# Case study: a minibinder against the ClpP protease subunit

The target is the ATP-dependent Clp protease proteolytic subunit (ClpP) from Enterobacterales; the chain shown may be one domain of it.

Target sequence: MASAVIKSSRIPVTTVAMSTVGSSATIMFCAAEDRRSLPDGYIYLHPSFINYNGDVRPNNIQEMNNESKRFNNMFKKTYETCTNLTDDMINNILYSESNRITYTPEEAKKVNLISVIDSKIVEAEKNYYVTNNESGG

Starting minibinder, the first incumbent: SSEPVSVEFEQDGNTITARLYDKDGELLEGAEFTIYLEGNEEPLPLEEINPDKVFEDIPYVSDYFIAEVMMRVVKRILEKYPGNQIIFISN

In silico complex, binder last:
Amino acid sequence: MASAVIKSSRIPVTTVAMSTVGSSATIMFCAAEDRRSLPDGYIYLHPSFINYNGDVRPNNIQEMNNESKRFNNMFKKTYETCTNLTDDMINNILYSESNRITYTPEEAKKVNLISVIDSKIVEAEKNYYVTNNESGG
Amino acid sequence: SSEPVSVEFEQDGNTITARLYDKDGELLEGAEFTIYLEGNEEPLPLEEINPDKVFEDIPYVSDYFIAEVMMRVVKRILEKYPGNQIIFISN
Repeated sequence: MASAVIKSSRIPVTTVAMSTVGSSATIMFCAAEDRRSLPDGYIYLHPSFINYNGDVRPNNIQEMNNESKRFNNMFKKTYETCTNLTDDMINNILYSESNRITYTPEEAKKVNLISVIDSKIVEAEKNYYVTNNESGG
Repeated sequence: SSEPVSVEFEQDGNTITARLYDKDGELLEGAEFTIYLEGNEEPLPLEEINPDKVFEDIPYVSDYFIAEVMMRVVKRILEKYPGNQIIFISN
């Protein structure tokens, strides 16, 4: 199995939480050094997931466990770069969906997840809007 | 859902949509995202991204994997439209 060599690198732009940002969107959000939120921007952190559909045999369970741990560790490494949360706090958030944390903009600022709460759109020549839509099966 | 097989991109005006499909041609759960570039009408020909080189034969889809594809698309767009840029993110 060729390991994915794709590494997240920092995006040399500003990211802004426009509304709710969670799951895979937090990975993109955290890739920027300059992270901001609009007043209604909420950011939540929770464990990574994997999707699997089909028969599950003993080897599949072991492989799924290994892959789940690998992806969850990548989330942990990401959150270590964009928050001042302690190792124990990140481990707790990533242990169970019941331990997920949703931050208001002010709370996100306190944990270094954002630095600025913007009341209006920052003036730039090019603004990109990224929406992670749920669709399909 | 099953393992990801392909990543497809569509551009319609100022909107670029990326979708991840399994081997049966079904859209994977949570694997669609859009990028809207305000005021831009110049398309990025994203069809050149070869999905077979990204995540062929992976039996598990993760939100981290989806995030890596999203980051690749964003990096490609930023290379085409360099400069001071702001990315607004929502679910």

The structures and the changes in binding described here were all computed by a model; none was measured.

## 1. Positions 32, 33 and 38

The variant carried E to Y at position 32, F to N at position 33 and E to H at position 38. In the binder's edge strand, E32 made backbone hydrogen bonds to the target's N132 and N133, and F33 lay against N132. Just beyond, E38 bonded to N127 through both backbone and side chain and touched Y129.

The variant was predicted to bind far worse, and the incumbent stayed. The model gave no reliable placement, so new contacts cannot be read. One plausible factor is that asparagine cannot replace phenylalanine's aromatic surface.

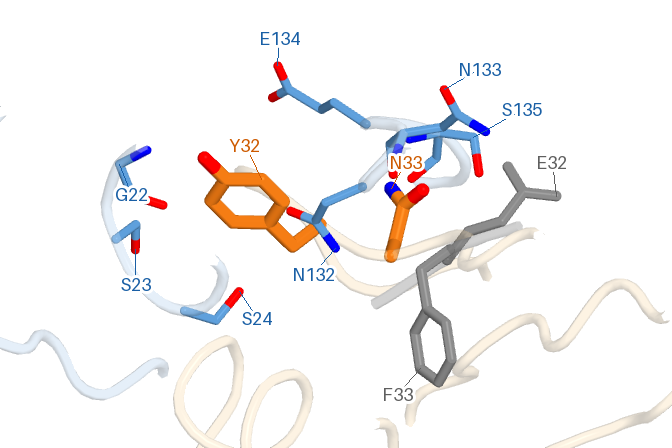
Close-up of E to Y at position 32 and F to N at position 33, laid onto the incumbent's pose, with target residues including S24, N132 and N133; old side chains are gray, new ones orange and the target's blue. These views use one predicted model apiece and draw its polar contacts as dashes; the text counts only contacts that most of the models share.

## 2. Positions 63, 75 and 91

The substitutions were D to E at position 63, K to R at position 75 and N to E at position 91. At the start of the binder's helix, D63 hydrogen-bonded to the target's S23 and the backbone of F49, and packed among S24, S48, F49 and F75. Further along, K75 bonded to S9. In the final loop, N91 only grazed S19 and T131.

The calculation strongly disfavored this variant, which was dropped. Its pose was too uncertain to show what replaced those contacts. Glutamate keeps aspartate's charge but is longer, and may have fitted poorly at position 63.

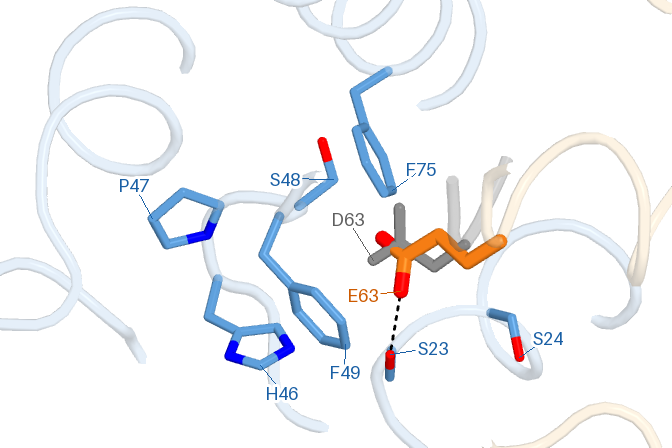
Close-up of D to E at position 63, with the target's S23, S24, S48, F49 and F75.

## 3. Positions 68 and 89

Here E became A at position 68 and I became V at position 89. E68, on the helix, had no lasting contact with the target. I89, in the last strand, lightly touched M18, S19 and V130.

By the model, the variant was far less likely to bind, and the incumbent was kept. No trustworthy pose emerged. Both changes look mild, and the contacts do not explain so large a loss.

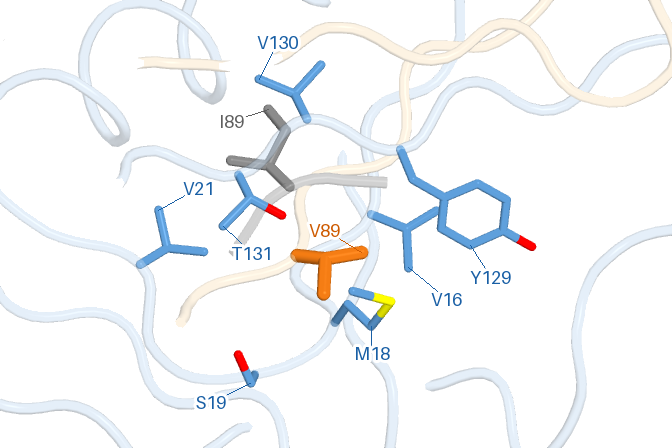
Close-up of I to V at position 89, laid onto the incumbent's pose, with target residues including V16, M18, V21 and V130.

## 4. Positions 85 and 88

Two residues of the last strand changed: Q to Y at position 85 and F to L at position 88. Q85 had slight contact with the target's V13, T14, K126 and Y128; F88 had slight contact with V16, M18 and V130.

Predicted binding was about the same, so neither substitution was adopted. Y85 packed against K126 and Y128. L88 settled against V16, M18, I121 and Y129, with backbone bonds to Y128 and V130. Leucine is also apolar, which may be why this site tolerated it.

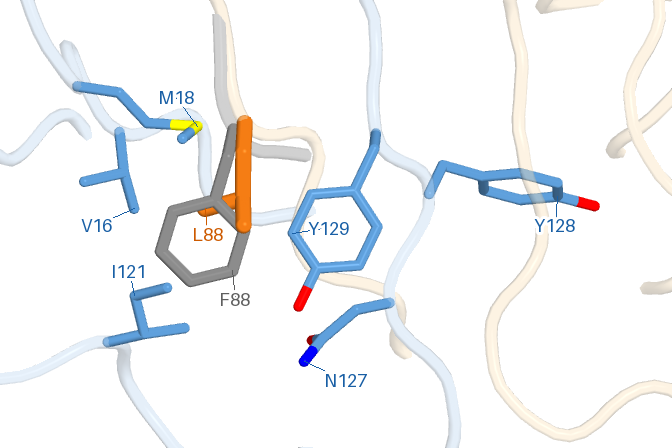
Close-up of F to L at position 88, with the target's V16, M18, I121, Y128 and Y129.

## 5. Positions 60 and 61

In the loop before the helix, Y became E at position 60 and V became E at position 61. Y60 packed against the target's I50, Y52, E63, M64 and E67, while V61 made paired backbone hydrogen bonds with N51.

The variant was predicted to impair binding, and the incumbent stood. Neither new glutamate held a lasting contact, and D63 lost its bond to the backbone of F49. A likely cause is repulsion, since Y60's surroundings include two target glutamates.

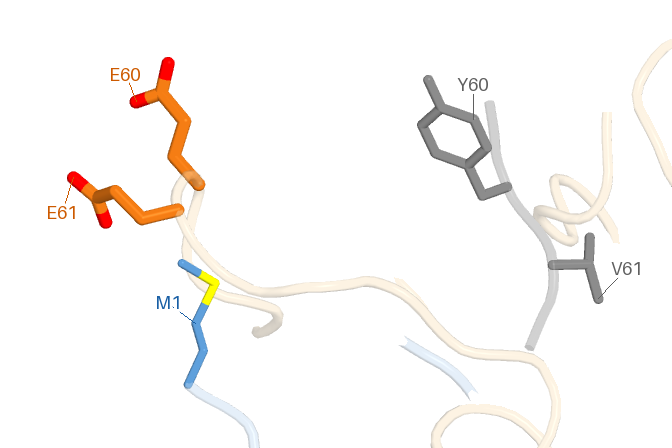
Close-up of Y to E at position 60 and V to E at position 61, with the old binder laid onto the new pose and the target's M1 drawn.

## 6. Positions 37 and 71

This variant had L to I at position 37 and M to R at position 71. L37, in the edge strand, packed against the target's K126 and Y128. M71, on the helix, sat against I11, M28 and A31.

The calculation disfavored the pair, and it was not kept. I37 retained only Y128, and R71 only M28. Arginine's charge probably suits that apolar patch poorly, though the two changes were not separated.

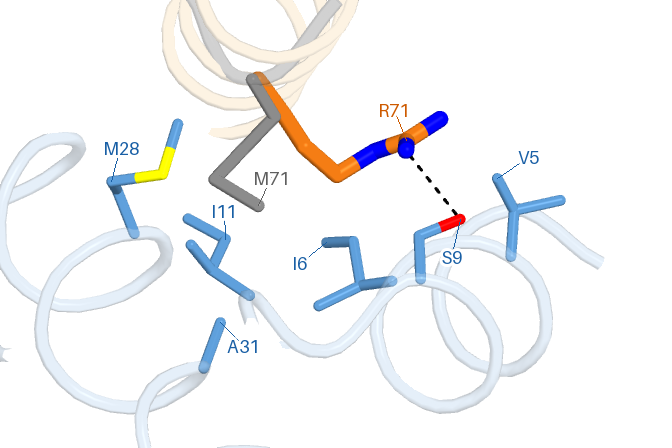
Close-up of M to R at position 71, with target residues including I6, I11, M28 and A31.

## 7. Positions 27 and 33

L to V at position 27 was paired with F to Y at position 33. L27, in a loop, had no steady contact; F33 still lay against the target's N132.

The model saw essentially no change, and the incumbent remained. V27 also stayed clear of the target. Y33 hydrogen-bonded to S24 and the backbone of A25, and packed against S24, A25, V130 and N132, while the binder's I66 lost its contact with S24. The contacts do not show why these added bonds brought no predicted gain.

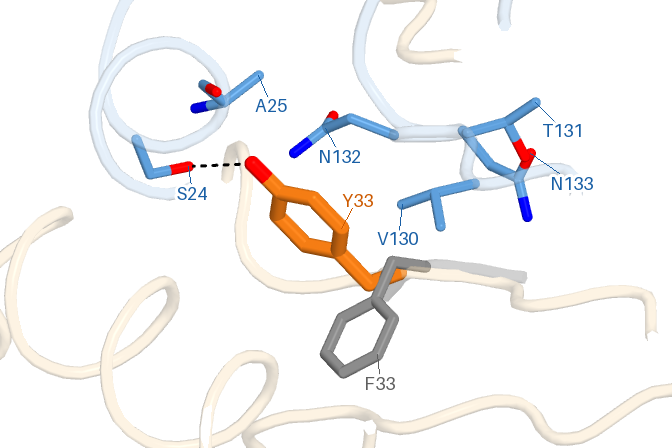
Close-up of F to Y at position 33, with the target's S24, A25, V130 and N132.

## 8. Positions 67, 75 and 81

The substitutions were A to E at position 67, K to R at position 75 and Y to F at position 81. A67 nestled on the helix against the target's S24 and I27, K75 bonded to S9, and Y81, in the loop after the helix, packed against K126.

The variant was predicted to bind far worse and was set aside. The model could not settle on a pose. A larger, charged side chain in place of A67 may have been hard to accommodate, but the three effects cannot be separated.

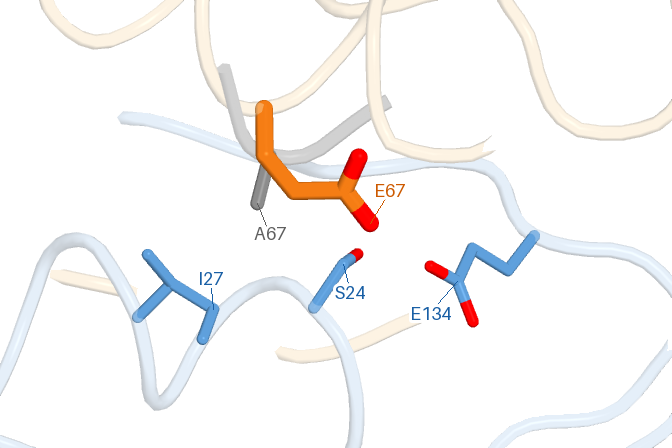
Close-up of A to E at position 67, with the target's S24, I27 and E134.

## 9. Positions 88, 89 and 91

At the binder's C-terminal end, F became D at position 88, I became P at position 89 and N became Q at position 91. All three original residues had light contacts: F88 with the target's V16, M18 and V130, I89 with M18, S19 and V130, and N91 with S19 and T131.

Binding was predicted to be worse, so nothing was carried forward. The pose was too doubtful to reveal new contacts. Aspartate's charge probably suits the apolar neighbors of position 88 badly.

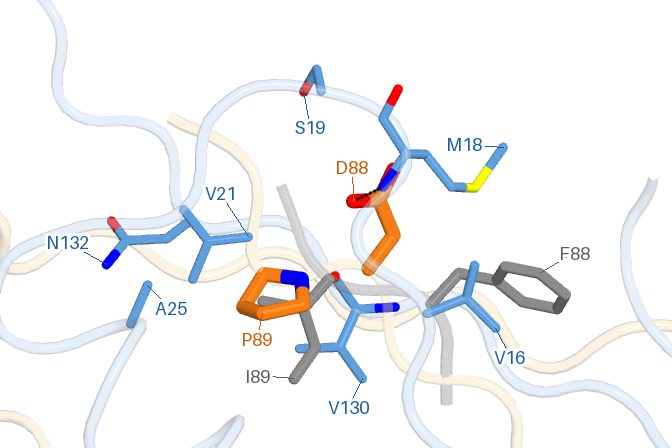
Close-up of F to D at position 88 and I to P at position 89, with target residues including V16, M18, V21 and V130.

## 10. Positions 1, 59 and 91

Three loop residues changed: S to T at position 1, P to W at position 59 and N to Q at position 91. S1 shared backbone hydrogen bonds with the target's N53, P59 grazed Y52, and N91 grazed S19 and T131.

By the model, this variant was less likely to bind, and the incumbent was retained. W59 reached E67, and Q91 packed against G22 and bonded to its backbone. However, T1 lost the pairing with N53, and E32 lost its backbone bond to N132. Those losses may have outweighed the new contacts.

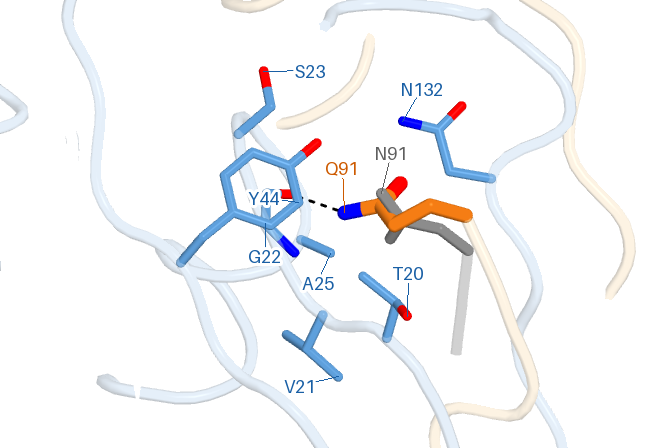
Close-up of N to Q at position 91, with target residues including V21, G22, S23 and N132.

## 11. Positions 85 and 88

Q to H at position 85 was combined with F to Y at position 88. The incumbent's Q85 and F88 still had only slight contact with the target, around K126 and Y128 for the first and V16, M18 and V130 for the second.

The calculation favored this variant, and both substitutions entered the new incumbent. H85 packed against I11, K126 and Y128, bonded to Y128 and paired with T14 through the backbone. Y88 packed against V16, M18, L38, I121 and Y129, and bonded to the backbone of V122. Tyrosine keeps an aromatic face and adds a polar hydroxyl, which may have helped; the credit remains shared.

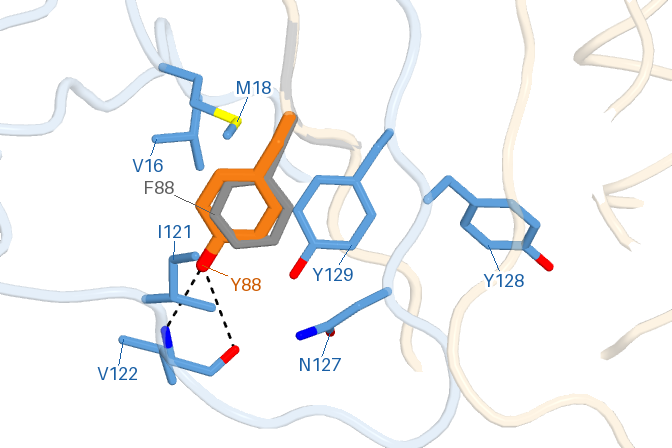
Close-up of F to Y at position 88, with target residues including V16, M18, V122 and Y129.

## 12. Positions 37 and 88

The next variant had L to Y at position 37 and Y to F at position 88, the latter restoring the original residue. L37 packed against the target's K126 and Y128; Y88 had the contacts just described.

It was predicted to bind worse, so H85 and Y88 stayed in place. Y37 kept Y128 but lost K126. F88 kept its backbone pairing but not the bond to V122. Loss of the hydroxyl may have contributed, although the change at position 37 clouds the comparison.

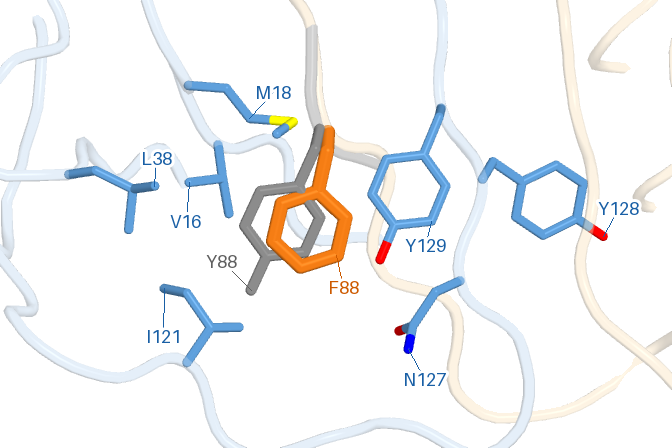
Close-up of Y to F at position 88, with target residues including V16, M18, L38, V122's neighbor I121, and Y129.

## 13. Positions 29 and 61

Two loop positions changed, E to P at position 29 and V to A at position 61. E29 brushed the target's F49, N51 and S135, while V61 paired with N51 through its backbone.

Predicted binding hardly moved, and the incumbent was kept. P29 packed against N51, and A61 preserved the backbone pairing. Position 61 may contribute mainly through its backbone, which would explain why a smaller apolar side chain was tolerated.

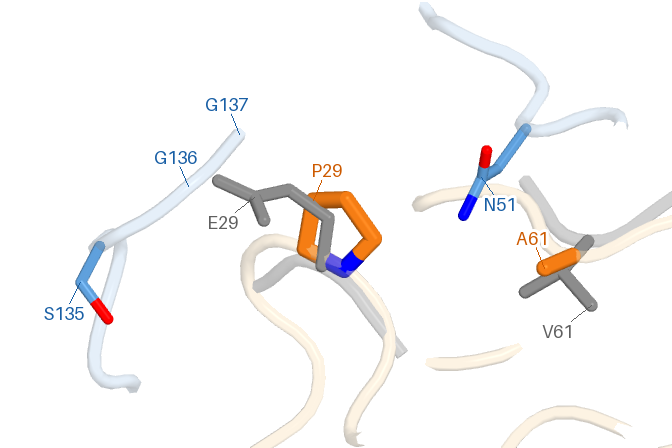
Close-up of E to P at position 29 and V to A at position 61, with the target's N51, S135, G136 and G137.

## 14. Positions 63, 68 and 90

The variant carried D to S at position 63, E to S at position 68 and S to D at position 90. D63 bonded to the target's S23 and the backbone of F49, and packed against S48, F49 and F75. E68 grazed M1 and A2, and S90, in the last strand, paired with V130 and N132 through its backbone.

The model predicted a large loss, and the incumbent stayed. S63 kept only F49 and F75, S68 touched nothing steadily, and D90 kept its pairing while gaining a bond to S19. Serine is shorter than aspartate and uncharged, so it probably could not replace D63's polar contacts.

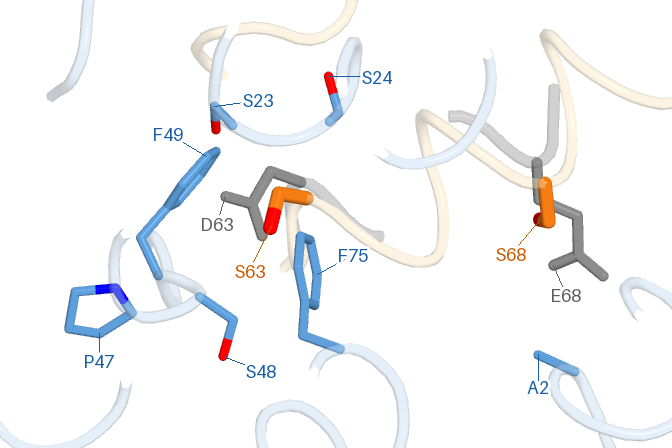
Close-up of D to S at position 63 and E to S at position 68, with target residues including A2, S23, S48, F49 and F75.

## 15. Positions 40, 78 and 86

Here N became D at position 40, L became M at position 78 and I became A at position 86. N40, in a loop, bonded to the target's K126. L78, on the helix, packed against V13 and Y128. I86, in the last strand, packed against T14, V122 and A124 and paired with K126 and Y128 through its backbone.

The variant was predicted to improve binding, and all three substitutions were carried forward. D40 lost its target contact, M78 added I11 to its neighbors, and A86 kept both its backbone pairing and V122. Methionine's longer, flexible chain may explain the added contact, but no single change can claim the gain.

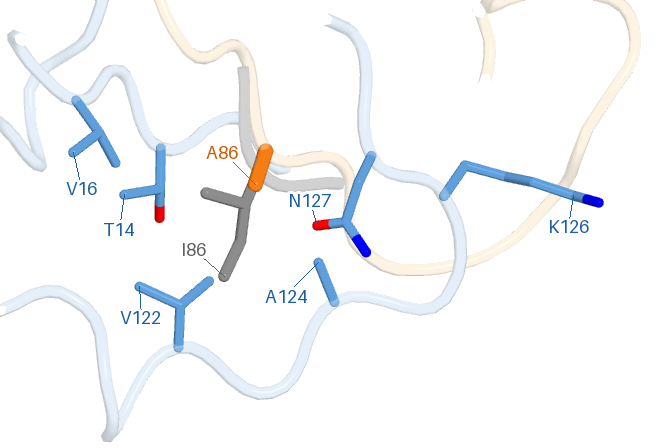
Close-up of I to A at position 86, with target residues including T14, V122, A124 and K126.

## 16. Positions 33 and 38

F to L at position 33 was joined by E to D at position 38. F33 packed against the target's N132. E38 bonded to N127 through backbone and side chain, and packed against N127 and Y129.

The calculation strongly disfavored the pair, and the incumbent held. L33 shifted to V130. D38 kept the backbone pairing and Y129 but lost its side-chain bond to N127, perhaps because aspartate is shorter.

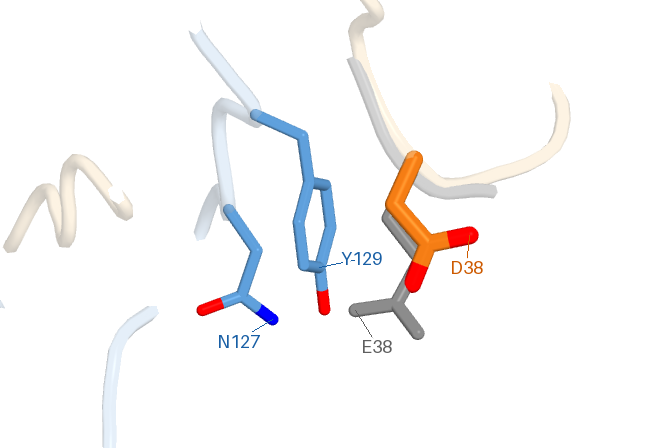
Close-up of E to D at position 38, with the target's N127 and Y129.

## 17. Positions 63 and 77

The substitutions were D to E at position 63 and I to L at position 77, both on the helix. D63 bonded to the target's S23, S24 and F49 and packed against S24, S48, F49 and F75; I77 packed against Y128.

The variant was predicted to bind worse and was not adopted. L77 kept its contact with Y128. E63 kept S23, S24 and F49 as neighbors, but lost its bonds to the backbone of F49 and came near E134. That like charge, or glutamate's extra length, may have counted against it.

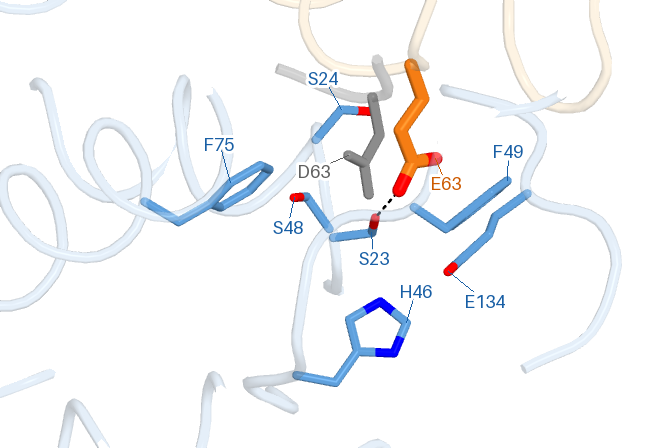
Close-up of D to E at position 63, with target residues including S23, S24, F49, F75 and E134.

## The final design

The overall best was the incumbent from variant 15, carrying H85, Y88, D40, M78 and A86. It was predicted to bind far better than the starting design.

Final sequence: SSEPVSVEFEQDGNTITARLYDKDGELLEGAEFTIYLEGDEEPLPLEEINPDKVFEDIPYVSDYFIAEVMMRVVKRIMEKYPGNHAIYISN

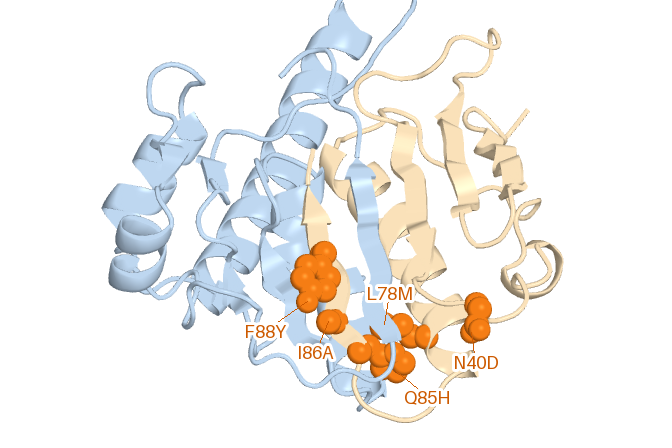
The whole final complex, with the target pale blue, the binder pale orange and the side chains that differ from the start shown as orange spheres.

## What this target wants from a binder

The predictions favor a binder that pairs two strands with the target's strands, through positions 32 to 38 and 84 to 91, and lays a helix alongside. Most lessons keep some doubt, because substitutions came in groups.

At the start of the helix, position 63 favors aspartate: glutamate and serine both fared worse in company. Position 60 suits an aromatic residue and position 61 a small apolar one; glutamate at both was disfavored beside the target's own glutamates. Position 33 favors an aromatic side chain, with tyrosine about equal to phenylalanine. At position 38, glutamate looks safer than aspartate or histidine.

On the helix, position 67 seems to want a small residue, and positions 71 and 78 flexible apolar ones. In the last strand, histidine at 85 and tyrosine at 88 were favored together, while alanine was accepted at 86, where backbone pairing persisted. The side-chain bond from Y88 to V122 is absent from the final modelled interface, so it should not be treated as essential.

The main things to avoid are charges facing apolar patches, added negative charge near the target's glutamates, and changes that disturb strand pairing.